# Substitutions in a minibinder against a thioredoxin-like protein

The target was a thioredoxin-like fold domain-containing protein from Bacillota.

Target sequence: MNIKILGSQCAVSNYYQETVEKIAQSLNLTYTIEKIEDDEQLRRYAVYIGCLIGYCPGCNYVPRDSSADKYTPALVINGELKLHSCFPSDEIFIKLLSEYL

Starting binder sequence: SSEEEARKLLRQAKEQIKRIEKTENPDFRRVMAKHLLDIYEEYIDEILEGVDDEDIKEAADRVLEALEDIIDSAN

Structure prediction before any mutation:
Amino acid sequence: MNIKILGSQCAVSNYYQETVEKIAQSLNLTYTIEKIEDDEQLRRYAVYIGCLIGYCPGCNYVPRDSSADKYTPALVINGELKLHSCFPSDEIFIKLLSEYL
Amino acid sequence: SSEEEARKLLRQAKEQIKRIEKTENPDFRRVMAKHLLDIYEEYIDEILEGVDDEDIKEAADRVLEALEDIIDSAN
């Protein structure tokens, strides 16, 4: 299975990727994973850069004024957007990834 | 004024803390709080530049303390 993590260049989005990979490994899934930080690639999924905790001083990624309803962090599996705009619980990741056993 | 700008920034920090506290995954709460703590420890001197009001200085200390408490509660 192919996993894409849509996120900004920050420690929180890196941890999102690490969590997904940890859970995929714990389920013995065969997968590839990559993080997508490029705005143009994010827009292929209609996802925009966003931050659930708000504007951080000194952050290189500033949320754009937009009418978009889907923001990072987001999870794409086999080209299909599965999650967006949230930091879900481990139970949600486990339930979602278990569909690919 | 410097004091009004400091109050605005500290209000934004308190709003960020509230968003972190609403995050159900404790590991994400810890990572978010650590991220903000690193930022605000670097920015605290700028936030308080030209500020004499002791209540504002105490509010800045409470922001840092709240972030540390979130990090510690994840243990």

All structures and effects on binding described here were computed, and none was measured.

## F28L

F28L, in the binder's second helix, was predicted to be advantageous and became the running best. The phenylalanine had lain against target Y15, Y16, F87 and F93, of which leucine kept Y15 and F87. Binder Q16, M32 and H35 picked up target G54, L52 and C10, respectively, while binder D27 drew away from target Y15 and D90. Separating the two aspartates may have eased charge repulsion.

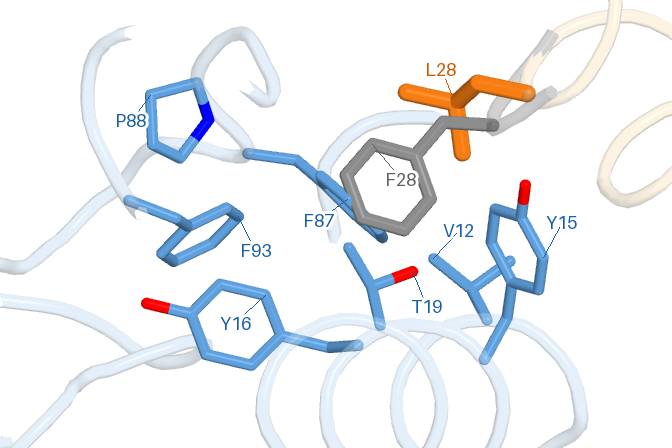
F28L near target Y15, Y16, F87 and F93, with the old side chain in gray, the new one in orange and target residues in blue. These views use one predicted model apiece and draw its polar contacts as dashes; the discussion ignores those that don't recur across predictions.

## Q16R, V31Y, I39V and Y43V

This mutant was expected to be a weaker binder than the running best and was set aside. In the first helix, R16 kept the glutamine's hydrogen bonds to the backbone of target G54 and Y55. In the second, Y31 added target A11 to its Y15 contact and V39 added target P57 to C56, but V43 lost the tyrosine's hold on P57. Binder L36 also moved from target I53 to C56. Either loss could have mattered, though no substitution was isolated.

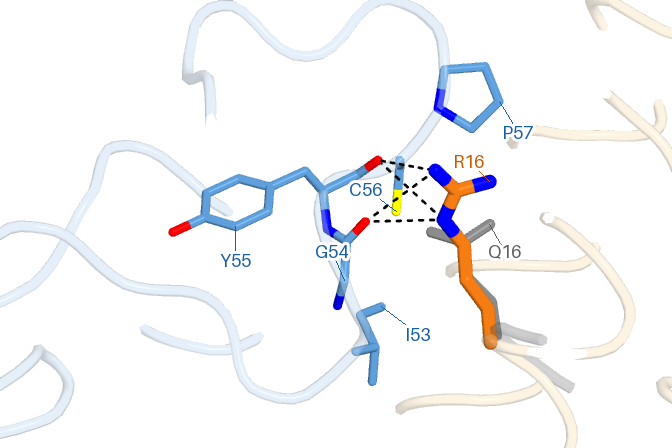
Q16R beside the target loop from I53 to P57.

## L36F

A damaging effect was predicted for L36F, so the leucine stayed. It had rested on target I53 from the second helix, whereas phenylalanine met C56 instead. Binder Q16 lost its hydrogen bond to target G54, and binder Y40 came off target P57. The ring may have been too bulky to sit against this loop without displacing its neighbors.

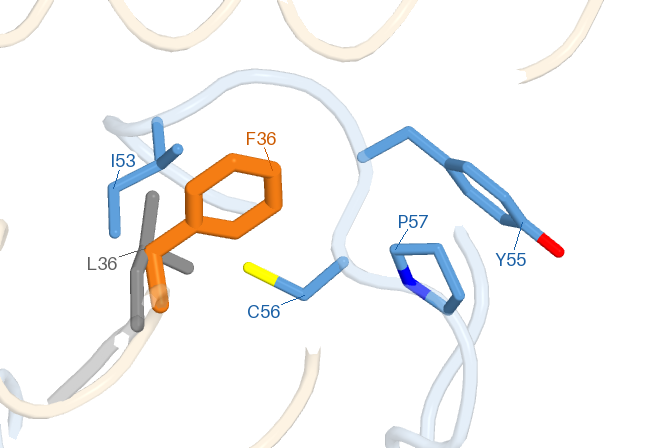
L36F with target I53, Y55, C56 and P57.

## D27F

D27F, early in the second helix, was also predicted to be damaging and was dropped. Aspartate and phenylalanine alike only grazed target Y15, so the contacts did not explain the result. The larger hydrophobic side chain found no real packing partner.

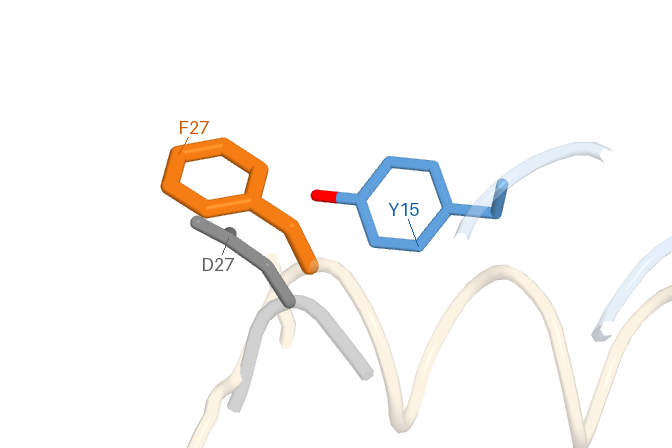
D27F next to target Y15.

## R19H, I20M, L36I and Y43H

Together these substitutions were expected to give a weaker binder, and none was kept. In the first helix, H19 still lay against target I53 and M20 only brushed it, like the residues they replaced. Binder I36 added target C56 to its I53 contact, but H43 lost the tyrosine's contact with target P57. Binder Q16 also let go of target G54, and binder I39 of target C56. The cost could not be assigned to one substitution.

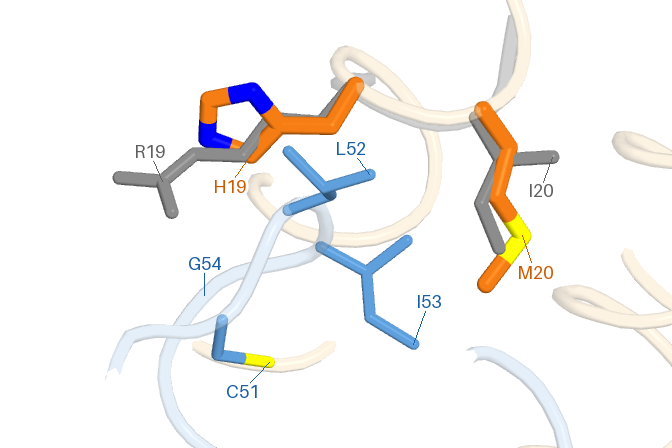
R19H and I20M alongside target C51, L52, I53 and G54.

## R19K

R19K was predicted to be tolerated, leaving the running best unchanged. Lysine leaned on target I53 as arginine had. Both have a long aliphatic stem, which probably mattered more beside an isoleucine than the particular charged group at the tip.

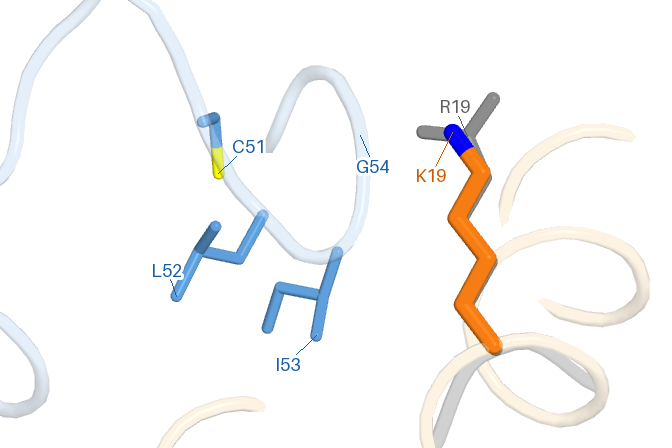
R19K near target L52, I53 and G54.

## H35M

With H35M, no appreciable change in binding was expected, and the histidine was retained. It had touched target C10 and A11 from the second helix, while methionine touched A11 and V12. This looked like an even exchange on a patch of small, mostly nonpolar residues.

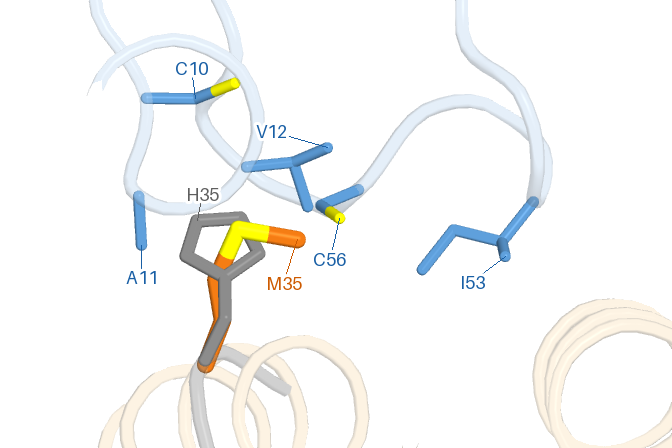
H35M facing target C10, A11 and V12.

## E24D, D27G, L28F and M32A

This mutant was expected to be a stronger binder and became the running best, with all four substitutions carried forward. L28 had contacted target Y15 and F87, but the restored phenylalanine sat among target V12, L52, I53 and F87, a different seat from its original one. Binder A32 kept target I53 and gave up the methionine's contact with L52, plausibly making room for the ring.

In the loop between the first two helices, D24 lightly touched target S89, where glutamate had made no lasting contact. Binder G27, like the aspartate, only skimmed target Y15. Binder N25 gained packing against target F87 and S89 and a hydrogen bond to the P88 backbone. Smaller residues at 27 and 32 may have allowed a closer fit, but the gain could be credited only to the group.

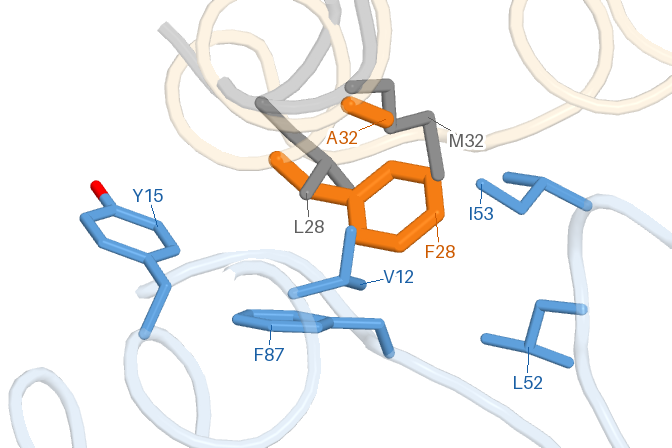
L28F and M32A among target V12, Y15, L52, I53 and F87.

## L36F in the new background

Here L36F was predicted to be severely damaging, and it was again discarded. The leucine's packing against target I53 gave way to glancing contacts with Y55 and C56, and binder Y40 once more lost target P57. The same losses in both backgrounds suggested that a ring fitted poorly at this position.

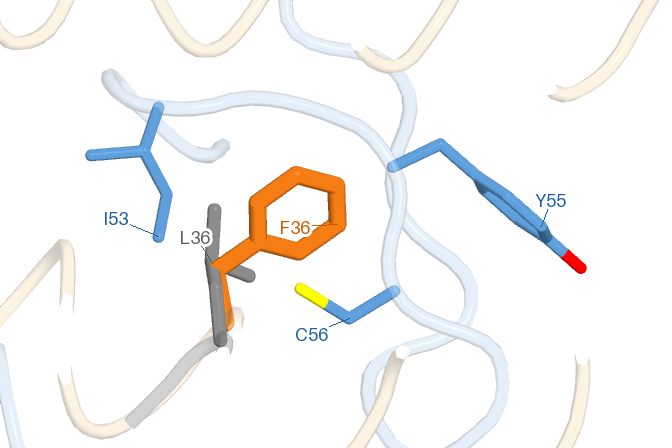
L36F with target I53, Y55 and C56.

## I39R

I39R, in the second helix, was predicted to be tolerated but was not adopted. Isoleucine had covered target C56 and P57. Arginine kept C56 and hydrogen-bonded to the backbone of P57 and G58, while binder L36 and Y43 gained target C56 and G58, respectively. Exposed loop carbonyls suit a guanidinium group, but the new bonds may only have offset the lost proline packing and the cost of ordering a flexible side chain.

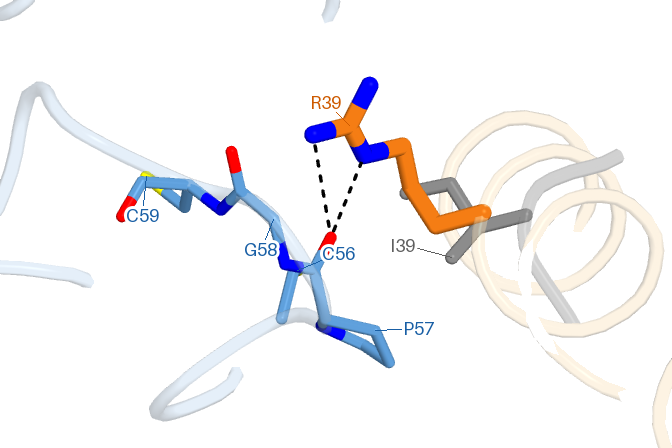
I39R along target C56, P57, G58 and C59.

## A32P

A far weaker binder was expected from A32P, which was rejected. Alanine had sat against target I53, whereas the proline mutant yielded no reliable bound structure. Proline lacks the backbone amide hydrogen needed inside a helix, so it probably distorted the binder's second helix, which carried much of the interface.

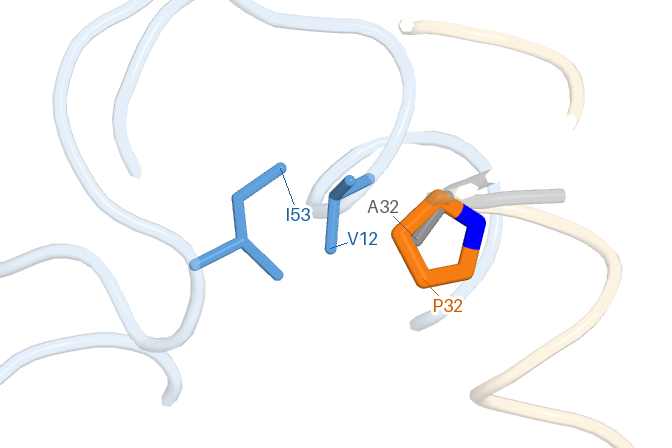
A32P near target V12 and I53.

## G27Q

The prediction for G27Q was strongly damaging, and glycine stayed. Glutamine formed a hydrogen bond to target Y15, which glycine had only skimmed, but binder N25 lost its packing on target F87 and its hydrogen bond to target D90. Accommodating the side chain may have pushed the binder's loop out of place, at a cost the new bond did not repay.

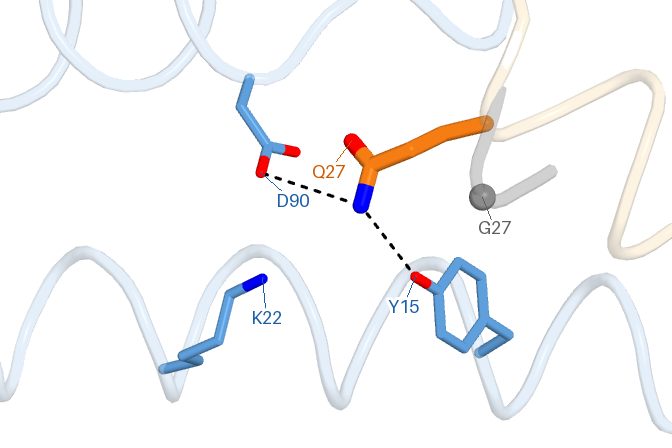
G27Q with target Y15, K22 and D90.

## A32G

A32G was expected to bind about as well as the running best and was not carried forward. The alanine's packing against target I53 faded to light contact with V12 and I53. The methyl group apparently contributed little, consistent with position 32 mainly leaving space for binder F28.

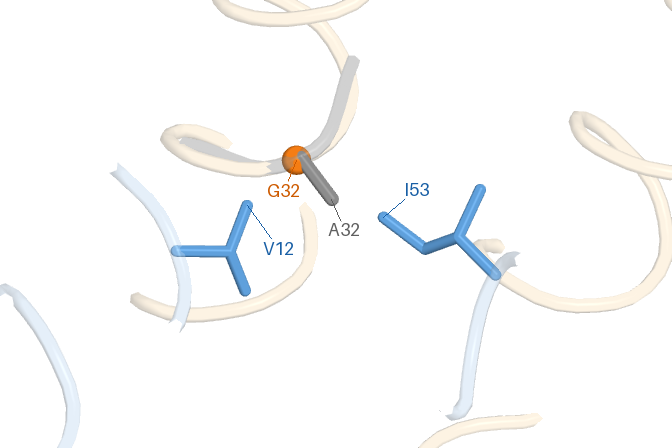
A32G opposite target V12 and I53.

## F28Y

Tyrosine at position 28 was predicted to be damaging, so phenylalanine remained. The ring kept target V12, L52 and F87 but lost I53. Binder V31 gained target V12, while H35 lost it; binder Q16 lost its hydrogen bond to target G54, and binder I39 left target P57. The added hydroxyl probably suited this hydrophobic site poorly and shifted the binder.

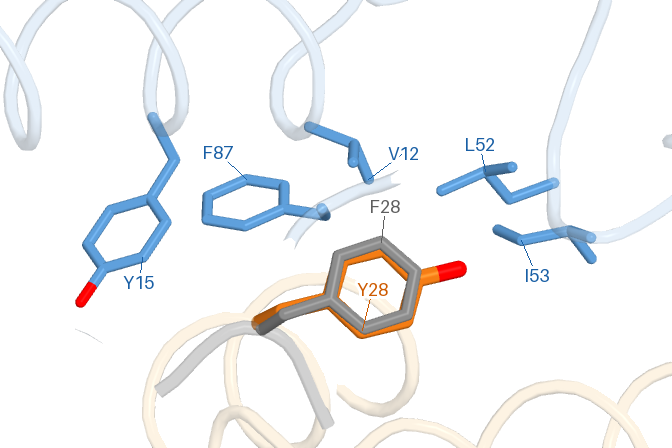
F28Y among target V12, Y15, L52, I53 and F87.

## T23G

T23G, in the binder's loop, was predicted to be advantageous and became the running best. Threonine had just reached target F87, glycine made no lasting contact, and binder H35 lost target V12, so the contacts did not account for the gain. Glycine's backbone freedom may have helped the turn that presented binder N25.

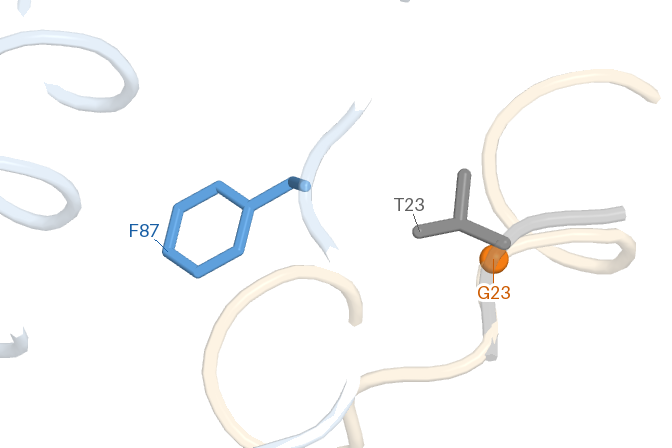
T23G near target F87.

## K14R

K14R was predicted to be neutral and was not kept. Neither side chain made steady contact with the target from this first-helix position, and the positive charge was preserved.

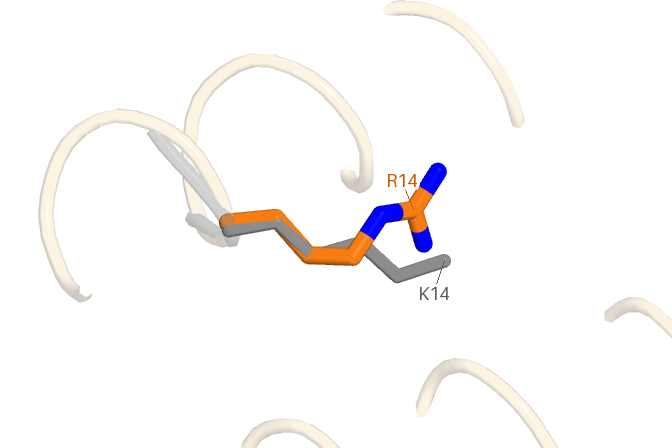
K14R, with no target residue near enough to be drawn.

## G27M

The G27M mutant was expected to be a much weaker binder and was set aside. Methionine brushed target T19 and F87 as well as the Y15 that glycine had skimmed, without settling against any of them. Binder H35 gained target C10. No lost contact explained the drop, but the earlier glutamine result also suggested little room for a long side chain here.

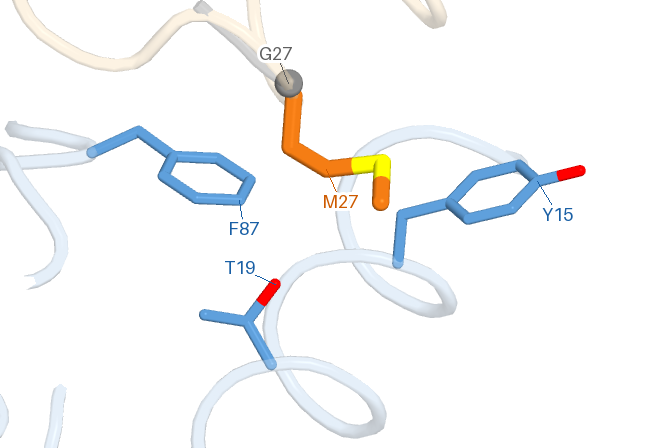
G27M beside target Y15, T19 and F87.

## N25R

N25R was predicted to be highly damaging, and the asparagine stayed. It had lain against target F87, P88 and S89, with hydrogen bonds to the P88 backbone and to D90. Arginine kept the backbone bond and formed a salt bridge with D90, but no longer packed against P88. The short amide probably fitted this turn more snugly, and an exposed salt bridge may have offered little compensation.

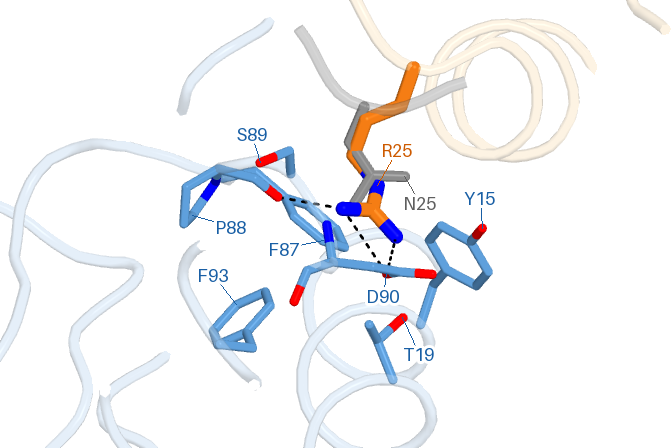
N25R with target F87, P88, S89 and D90.

## The best design

The overall best was the T23G mutant, expected to be a far stronger binder than the starting design, with a confidently modelled interface. It differed from the start by T23G, E24D, D27G and M32A, position 28 having returned to phenylalanine.

Final binder sequence: SSEEEARKLLRQAKEQIKRIEKGDNPGFRRVAAKHLLDIYEEYIDEILEGVDDEDIKEAADRVLEALEDIIDSAN

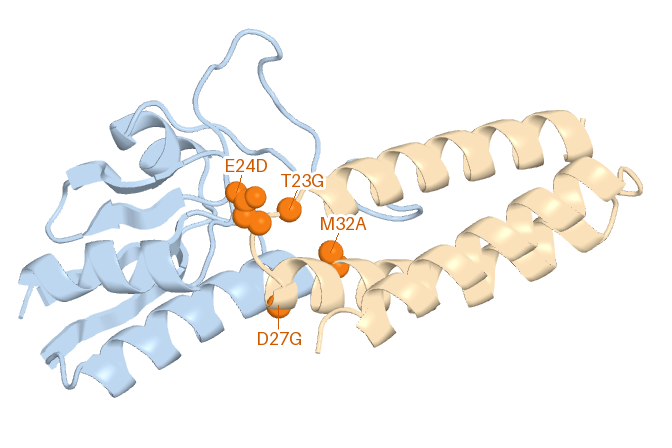
The final complex, with the target in pale blue, the binder in pale orange and the side chains that differ from the start as orange spheres.

## What the predictions favor for this target

The predictions favored a hydrophobic center with short, well-placed polar groups on either side. Binder F28 filled the site formed by target V12, L52, I53 and F87. Leucine had been preferred with M32 and D27 present, so the choice at 28 appeared to depend on its neighbors. Target I53 also supported binder R19, I20, A32 and L36, with lysine acceptable at 19, glycine at 32, and leucine preferred to phenylalanine at 36.

On one side, N25 supplied a compact amide for the target's P88 backbone and D90, with glycines favored nearby at 23 and 27. On the other, Q16 hydrogen-bonded to the backbone of target I53 to Y55, and I39, Y40 and Y43 covered target P57. Both mutants that replaced Y43 lost its contact and were predicted to be weaker, although each carried other substitutions. Binder V31 and H35 lay against target A11, with V31 also reaching Y15. Methionine at 35 and arginine at 39 were tolerated.

The predictions argued against large side chains at 27, phenylalanine at 36, proline at 32, tyrosine at 28 and arginine at 25. A new hydrogen bond or salt bridge was not enough when it came at the expense of the existing fit.